# Nanobody substitutions against UPF0235 protein GTO63_10360

The target is UPF0235 protein GTO63_10360 from Chloroflexota.

Target sequence: MESKPGDSISFHDRERDPSGAEEDAAVFTVRVVPRASSNVIVGMDGEMLKVKVTASPKKGEANHALVKLLAKVLGVRKNQVEILSGHTARRKVVRVEGLRKSAVLQRIHDQ

Starting nanobody, numbered sequentially along the chain: QVQLQESGGGLVQAGGSLRLSCAASGRTDGIVTTGWFRQAPGKEREFVAAITVTGIFTKYVDSVKGRFTISRDNSKNTVYLEMNSLKPEDTAVYYCGAGVPTNPRPVFLNLDVYWGQGTQVTVSS

The two are predicted to dock like this:
């Protein structure tokens, strides 16, 4: 089965997504700006979601703040938000379970 | 430039157990997910189970829930599929696939999937 761009994904495409058979998840890139004046999802920064956190960049503090902020804005539990890579970098790959990408975009827009 | 090698397949009687391994080599630092898929003769390859690089999220197709367990050992760059209570319908070639983010358009990422060569699992009744 083949899905169109922008459609909800529900298919077994073994070449495109080994993370699972169902597509109620979104994977996206975040650029984190630590030691900011507030915790806020700024919006799109070209190809990445720009996020400011007040936490320092050290010892996972910014990561915890990022997960907390995303969970709050997206209305999911913290354990549904996972940093897949970039734990020590400002540029991180994040996965959110339980929301497709259109829902993530909508919730970021409505914040 | 990710190479995957499956091992641990074989012939087993129904009700038996097998443990498959998927060892990754090459440029493994980009892998964010790894999954197991299977293909029986004359059928399309189907999803079995997946695990994220952190190990926090796992997913299974309904037909294997409670019988199969996916896990990973990051010190060995290896993902395992522990298969218990095997049934003849589990007979297939099992492939592991590793997902690596492509460069992106725009916020949301697609994953390139690198595949192993497969390992045969045969469950006799």

Every structure and every effect on binding described here comes from computation, not experiment.

## Step 1

Q: The binder's Phe57 rests on target Arg95 and Glu97, and its Pro106 grazes target Gly46 and Glu47. Its Leu109 pairs backbones with target Val27 and contacts Val27, Phe28 and Val93. Do F57E, P106K and L109I together raise, lower or preserve predicted binding?

A: They lower it, so the starting design remains the running best. The variant has no reliable pose. A glutamate near target Glu97 could be repelled, but no single substitution can be blamed.

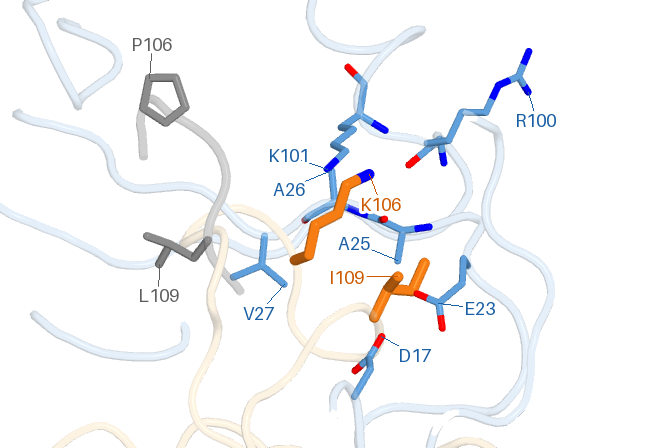
L109I and P106K, with the variant laid onto the earlier pose, show old side chains in gray, new ones in orange and target residues, including Ala26, Val27 and Lys101, in blue. The close-ups each come from a single predicted structure, whose polar contacts are dashed; a bond that most other predictions lack is treated as absent in the text.

## Step 2

Q: Val53, in the binder's CDR2 loop, lies against target Leu84. Would V53L be expected to bind any differently from the running best?

A: Yes, more weakly, and it is dropped. The model cannot place this variant with confidence, so contacts offer no explanation. Leucine may be too long for the space.

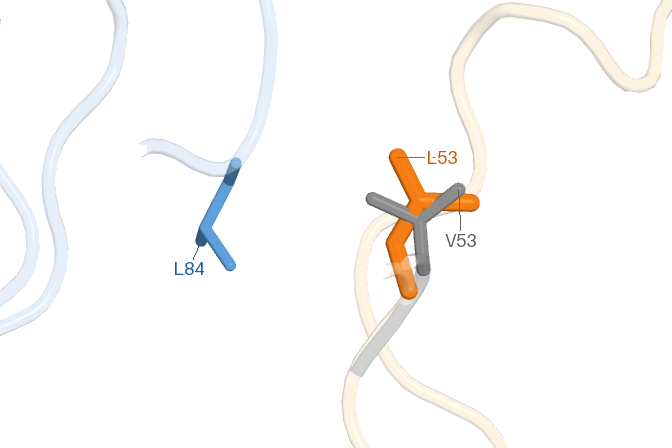
V53L is shown beside target Leu84.

## Step 3

Q: In the binder's CDR3 loop, Gly99 brushes target Pro18, while Val107 pairs backbones with target Thr29 and contacts Met44 and Met48. How does predicted affinity change with G99R and V107F?

A: It rises, and both carry forward. In a shifted pose, Arg99 forms a salt bridge with target Asp17 and touches Glu22. Phe107 reaches target Phe28, Leu49 and Leu105 as well as both methionines. Charge pairing and fuller coverage of a hydrophobic patch could each contribute.

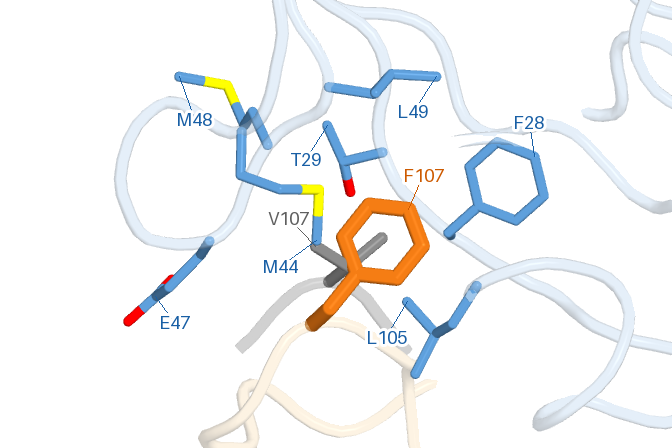
V107F is shown among target Phe28, Met44, Met48, Leu49 and Leu105.

## Step 4

Q: The binder's Thr52, in CDR2, hydrogen-bonds to target Glu82 and lies against Glu82 and Leu84. Does T52F raise, lower or preserve predicted binding?

A: It lowers it and is set aside. No dependable pose emerges. Phenylalanine has no hydroxyl to offer the target's carboxylate, and its ring may crowd the site.

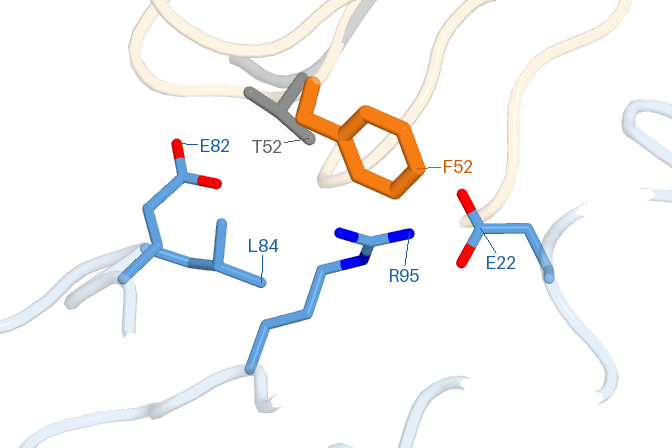
T52F, with the variant laid onto the earlier pose, is shown near target Glu82, Leu84 and Arg95.

## Step 5

Q: The binder's Pro106 now makes no consistent contact with the target. Would P106A be expected to bind any differently from the running best?

A: Yes, more strongly, and it is kept. Ala106 makes a backbone hydrogen bond to target Thr29. Binder Phe107 gains backbone bonds with target Thr29 and Glu47, though binder Phe108 leaves target Ala26. Removing proline's ring probably frees the loop to align with the target's strand.

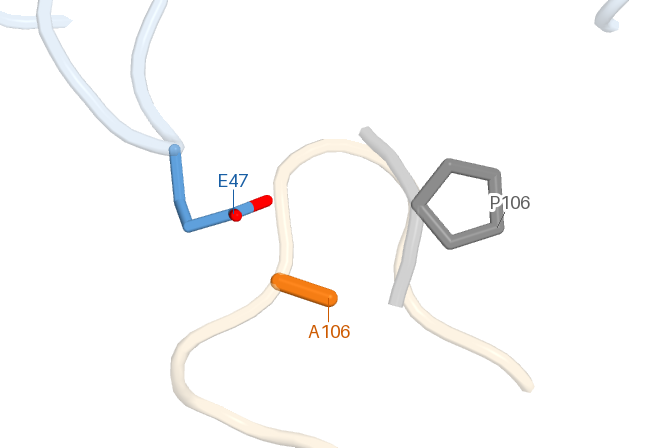
P106A, with the old binder laid onto the new pose, is shown near target Glu47.

## Step 6

Q: Val113, late in the binder's CDR3, rests on target Asp17. What happens to predicted affinity with V113I?

A: It rises, and Ile113 joins the running best. It forms a backbone hydrogen bond with target Arg14, while binder framework residue Phe47 picks up target Ser19. The larger side chain may help seat this stretch of the target, though the contacts do not show how.

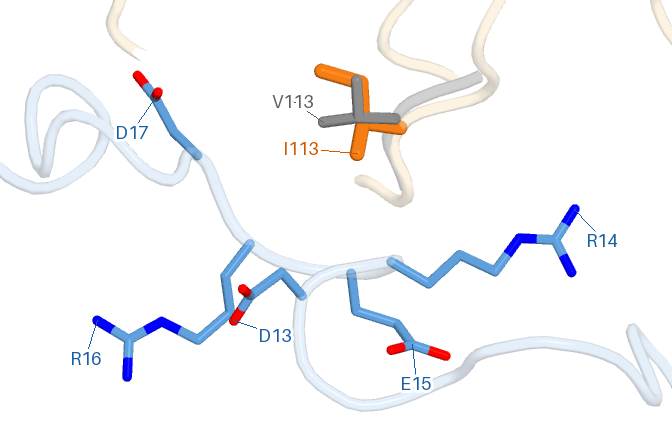
V113I is shown alongside target residues Asp13 through Asp17.

## Step 7

Q: The binder's Thr54 hydrogen-bonds to target Glu82 and contacts Leu84. Its Arg105 skims target Glu47 and Arg91, and its Asp112 sits near the like-charged target Glu15. Do T54V, R105K and D112Q raise, lower or preserve predicted binding?

A: They lower it sharply, and none is kept. The binder adopts a different pose, with Val54 against target Gly86, Lys105 grazing target Glu47 and Gln112 making no lasting contact. Losing the hydroxyl that holds Glu82 is a plausible cause, but it is not tested alone.

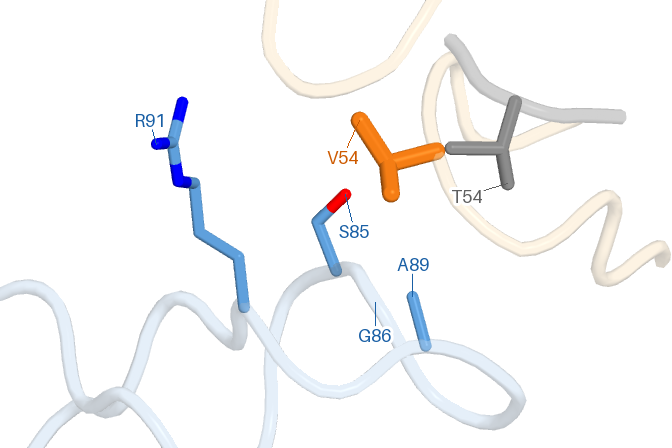
T54V, with the old binder laid onto the new pose, is shown near target Ser85, Gly86 and Arg91.

## Step 8

Q: The binder's Arg105 has only glancing contact with target Glu47 and Arg91. Would R105I be expected to bind any differently from the running best?

A: Yes, more weakly, so Arg105 stays. Ile105 settles on target Glu47, and binder Asp112 gains a salt bridge with target Arg14. However, the pose shifts and binder Phe107 loses its packing on target Thr29 and Met48, which may outweigh those gains.

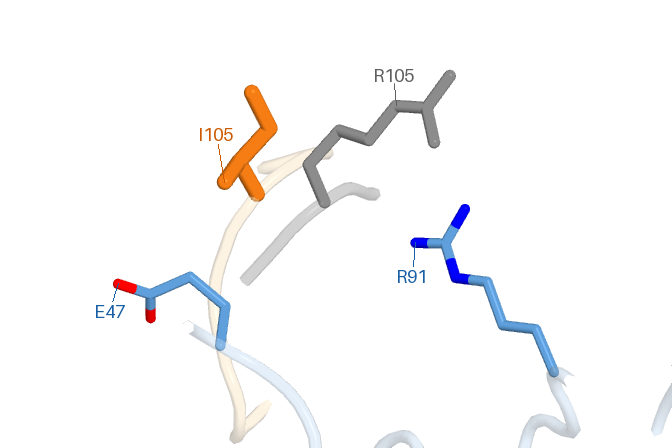
R105I is shown with target Glu47 and Arg91.

## Step 9

Q: The binder's Leu111 lightly touches target Glu15 and Val27. How does predicted affinity respond to L111N?

A: It falls steeply, and the substitution is dropped. Asn111 hydrogen-bonds to target Lys101, and binder Lys59 gains a salt bridge with target Glu97. But in the shifted pose, binder Pro104 and Ala106 lose their backbone bonds to target Arg91 and Thr29. A nonpolar side chain near Val27 probably helps keep the loop in register.

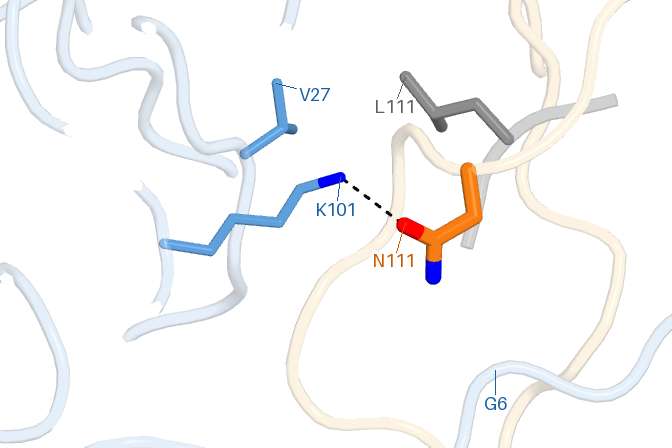
L111N is shown with target Gly6, Val27 and Lys101.

## Step 10

Q: The binder's Asn110 hydrogen-bonds to target Lys101. Its Arg105 still grazes target Glu47 and Arg91, and its Leu111 grazes target Glu15 and Val27. Do R105L, N110D and L111F raise, lower or preserve predicted binding?

A: They raise it, and all three carry forward. Asp110 forms a salt bridge with Lys101, Phe111 packs against Val27, and Leu105 remains peripheral. As the pose shifts, binder Phe107 gains contact with target Glu47, while binder Ala106 loses its bond to target Thr29. The charge pair and the aromatic packing are likely contributors, though neither is isolated.

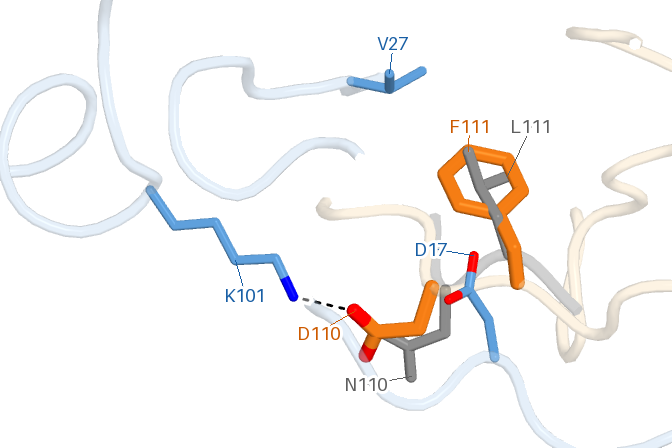
L111F and N110D are shown with target Asp17, Val27 and Lys101.

## Step 11

Q: The binder's Arg99 pairs with target Asp17, and its Leu105 skims target Glu47 and Arg91. Its Phe107 covers target Phe28, Thr29, Met44, Glu47, Met48 and Leu49. Would R99E, L105Y and F107V be expected to change binding?

A: Yes, they weaken it greatly, and the running best stands. The pose shifts, and Glu99 hydrogen-bonds to target Ser10, Phe11 and His12 in place of Asp17. Val107 no longer reaches Phe28 or Leu49, and Tyr105 stays marginal. The reversed charge and the smaller hydrophobic side chain may both be costly.

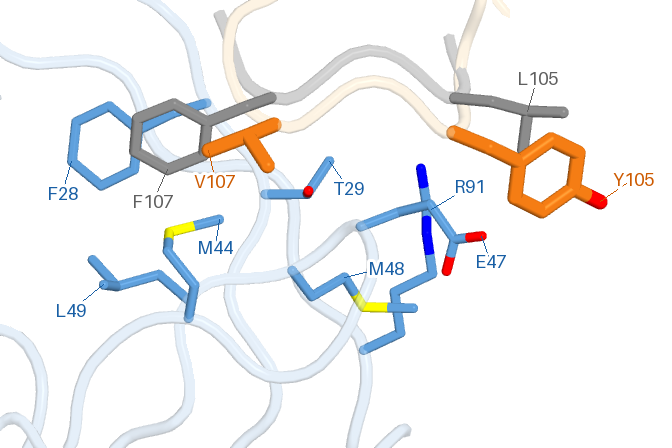
F107V and L105Y are shown with target Phe28, Met44, Met48, Leu49 and Arg91.

## Step 12

Q: The binder's Phe108 nestles among target Phe28, Lys101, Val104 and Leu105. Its Leu109 pairs backbones with target Val27 and contacts Val27 and Val93. What is the change in predicted affinity with F108W and L109I?

A: It falls, and neither is kept. Trp108 touches the same residues as the phenylalanine, while Ile109 trades Val93 for target Phe28 and Thr29. The pose shifts, and binder Thr54, Arg99 and Phe107 each lose some packing. Extra bulk at 108 or branching near the backbone at 109 could be responsible.

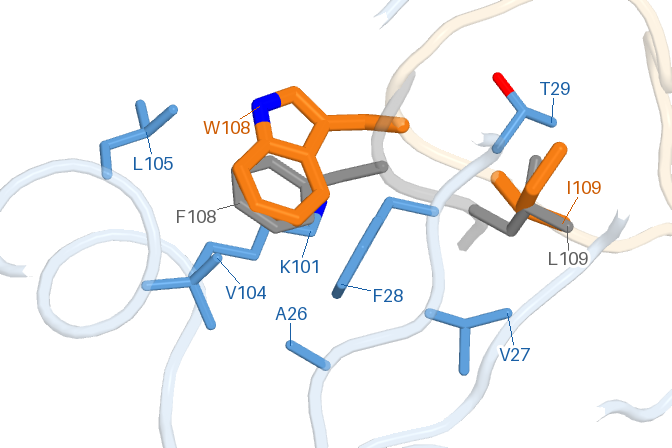
F108W and L109I are shown with target Val27, Phe28, Thr29, Lys101, Val104 and Leu105.

## Step 13

Q: The binder's Leu109 lies across target Val27 and Val93, with a backbone bond to Val27. Does L109W raise, lower or preserve predicted binding?

A: It raises it, and Trp109 enters the running best. It keeps those contacts and adds target Thr29, although binder Val32 and Val53 lose touch with target Leu84. The broad indole ring probably covers this face of the target's sheet more fully.

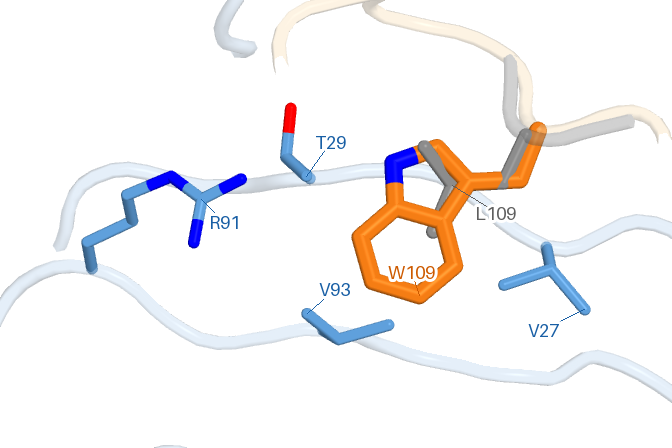
L109W is shown with target Val27, Thr29, Arg91 and Val93.

## Step 14

Q: The binder's Asp110 and Asp112 form salt bridges with target Lys101 and Arg14, respectively, and its Phe111 rests on target Val27. Would D110G, F111R and D112F be expected to change binding?

A: Yes, they make it much weaker, and all are dropped. No trustworthy pose is found. Removing both acids and putting a positive charge in place of a hydrophobic ring probably spoils the match to this surface, though the effects cannot be separated.

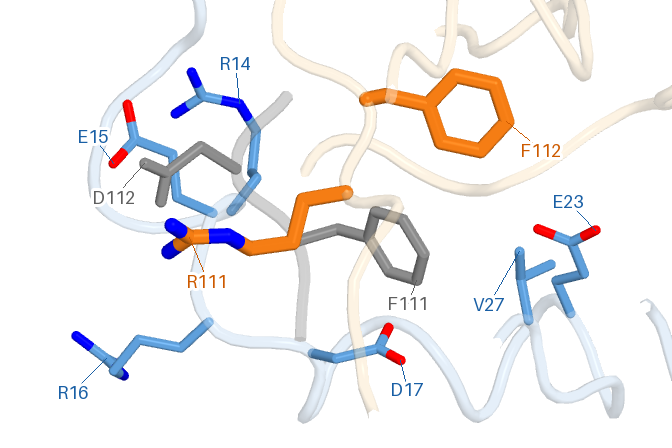
F111R and D112F are shown with target Arg14, Glu15, Asp17 and Val27.

## Step 15

Q: The binder's Leu105 only just reaches target Glu47. How does predicted affinity change with L105I?

A: It holds about steady, and Leu105 stays. Ile105 skims target Glu47 and Arg91, so the two isomers seem interchangeable at this edge. Isoleucine fares worse than arginine in step 8, but in a different sequence background.

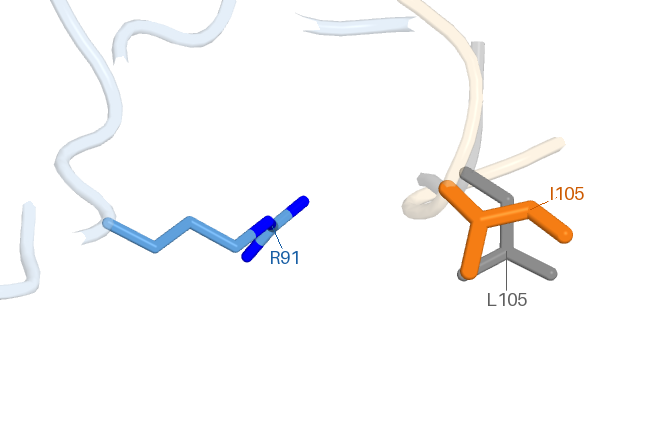
L105I is shown beside target Arg91.

## Step 16

Q: The binder's Tyr114 leans on target Arg14. Does Y114F raise, lower or preserve predicted binding?

A: It roughly preserves it, and the running best keeps Tyr114. Phe114 has only faint contact with target Ile9 and Ser10. This suggests that neither the hydroxyl nor the packing on Arg14 contributes much.

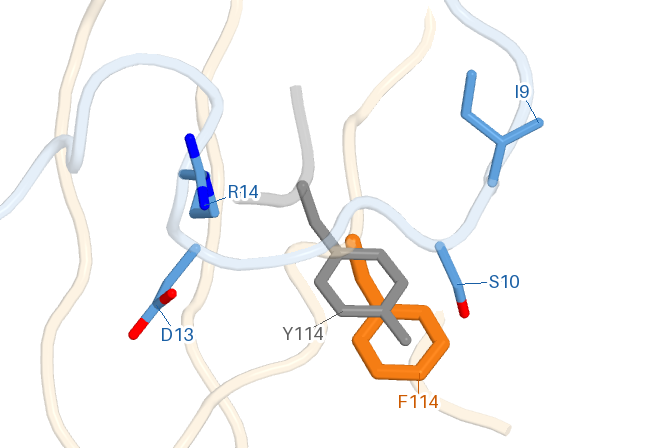
Y114F is shown with target Ile9, Ser10, Asp13 and Arg14.

## Step 17

Q: The binder's Thr52 hydrogen-bonds to target Glu82 and contacts Leu84 and Arg95, and its Asp112 pairs with target Arg14. Its Ile113 bonds to the backbone of target Glu15 and touches Asp17. Would T52L, D112E and I113T be expected to change binding?

A: Yes, they weaken it severely, and none carries forward. In a shifted pose, Leu52 retains only Arg95, while Glu112 and Thr113 make no stable contact. Binder Ile56 and Phe57 also lose target Glu82 and Arg95. Both CDR2 and CDR3 appear to loosen, so the cause may be shared.

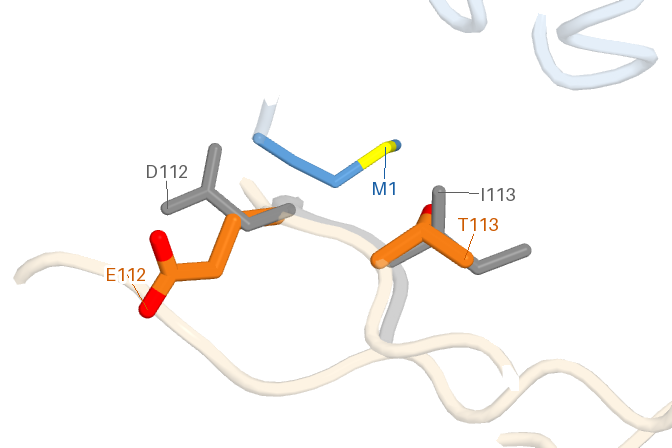
I113T and D112E, with the old binder laid onto the new pose, are shown with target Met1.

## Step 18

Q: The binder's Thr52 holds target Glu82 by a hydrogen bond and also touches Leu84 and Arg95. What does T52P alone do to predicted affinity?

A: It falls sharply, and Thr52 stays. Pro52 scarcely reaches Glu82, binder Ile56 and Phe57 lose target Glu82 and Arg95, and binder Lys59 ends up near the like-charged Arg95. As with phenylalanine and leucine, the missing hydroxyl is a likely cause, and proline may also distort the loop.

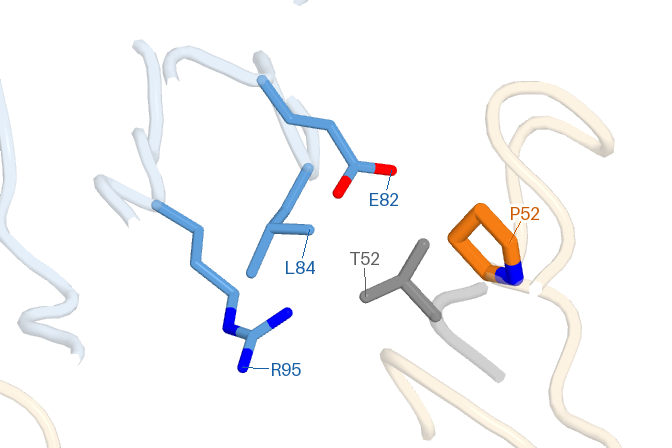
T52P is shown with target Glu82, Leu84 and Arg95.

## Step 19

Q: The binder's Ile113 pairs backbones with target Glu15 and lies against Glu15 and Asp17. Does I113P raise, lower or preserve predicted binding?

A: It roughly preserves it, and Ile113 is retained. The pose shifts so that Pro113 and binder Phe37 both rest on target Pro18. That packing may offset the lost backbone bond.

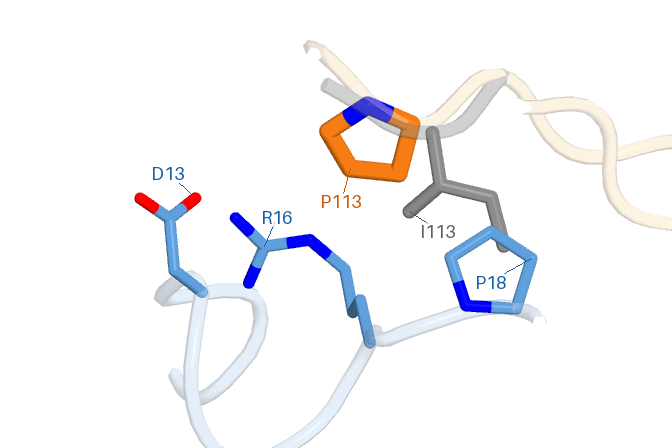
I113P, with the old binder laid onto the new pose, is shown near target Asp13, Arg16 and Pro18.

## What the predictions favor

The best design overall comes from step 13 and carries G99R, R105L, P106A, V107F, L109W, N110D, L111F and V113I. It is predicted to bind far better than the start, with a confidently modelled interface.

Final sequence: QVQLQESGGGLVQAGGSLRLSCAASGRTDGIVTTGWFRQAPGKEREFVAAITVTGIFTKYVDSVKGRFTISRDNSKNTVYLEMNSLKPEDTAVYYCGARVPTNPLAFFWDFDIYWGQGTQVTVSS

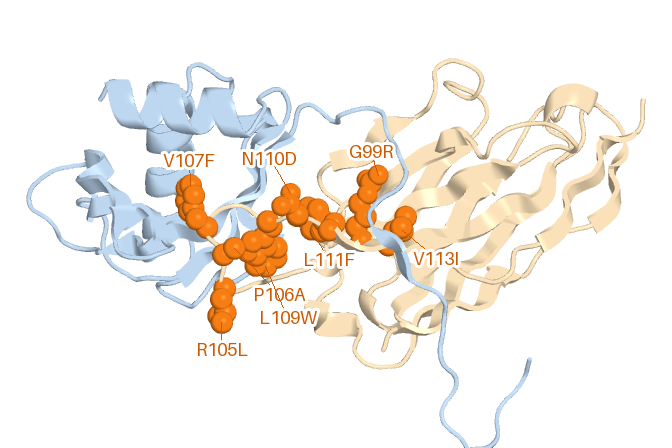
The final complex shows the target in pale blue, the binder in pale orange and the side chains that differ from the start as orange spheres.

The predictions favor a CDR3 that pairs its backbone with target Val27 and Thr29 and covers the nearby hydrophobic surface with aromatic rings. Binder Phe107 lies over target Phe28, Met44, Met48 and Leu49, and binder Phe108 meets target Val104 and Leu105. Binder Trp109 and Phe111 rest on target Val27, with Trp109 extending to Val93. Alanine is preferred to proline at binder position 106.

Around this core, the favored designs match charges: binder Arg99 with target Asp17, binder Asp110 with target Lys101, and binder Asp112 with target Arg14. These positions change only alongside others, so their individual worth is uncertain. In CDR2, the small hydroxyl-bearing Thr52 and Thr54 hold target Glu82, with the clearer evidence for Thr52.

Binder positions 105, 113 and 114 allow some nonpolar alternatives. The predictions argue against replacing Thr52 with a side chain lacking its hydroxyl, lengthening Val53 to leucine, putting a polar residue at 111, or giving up the salt bridges and aromatic packing together.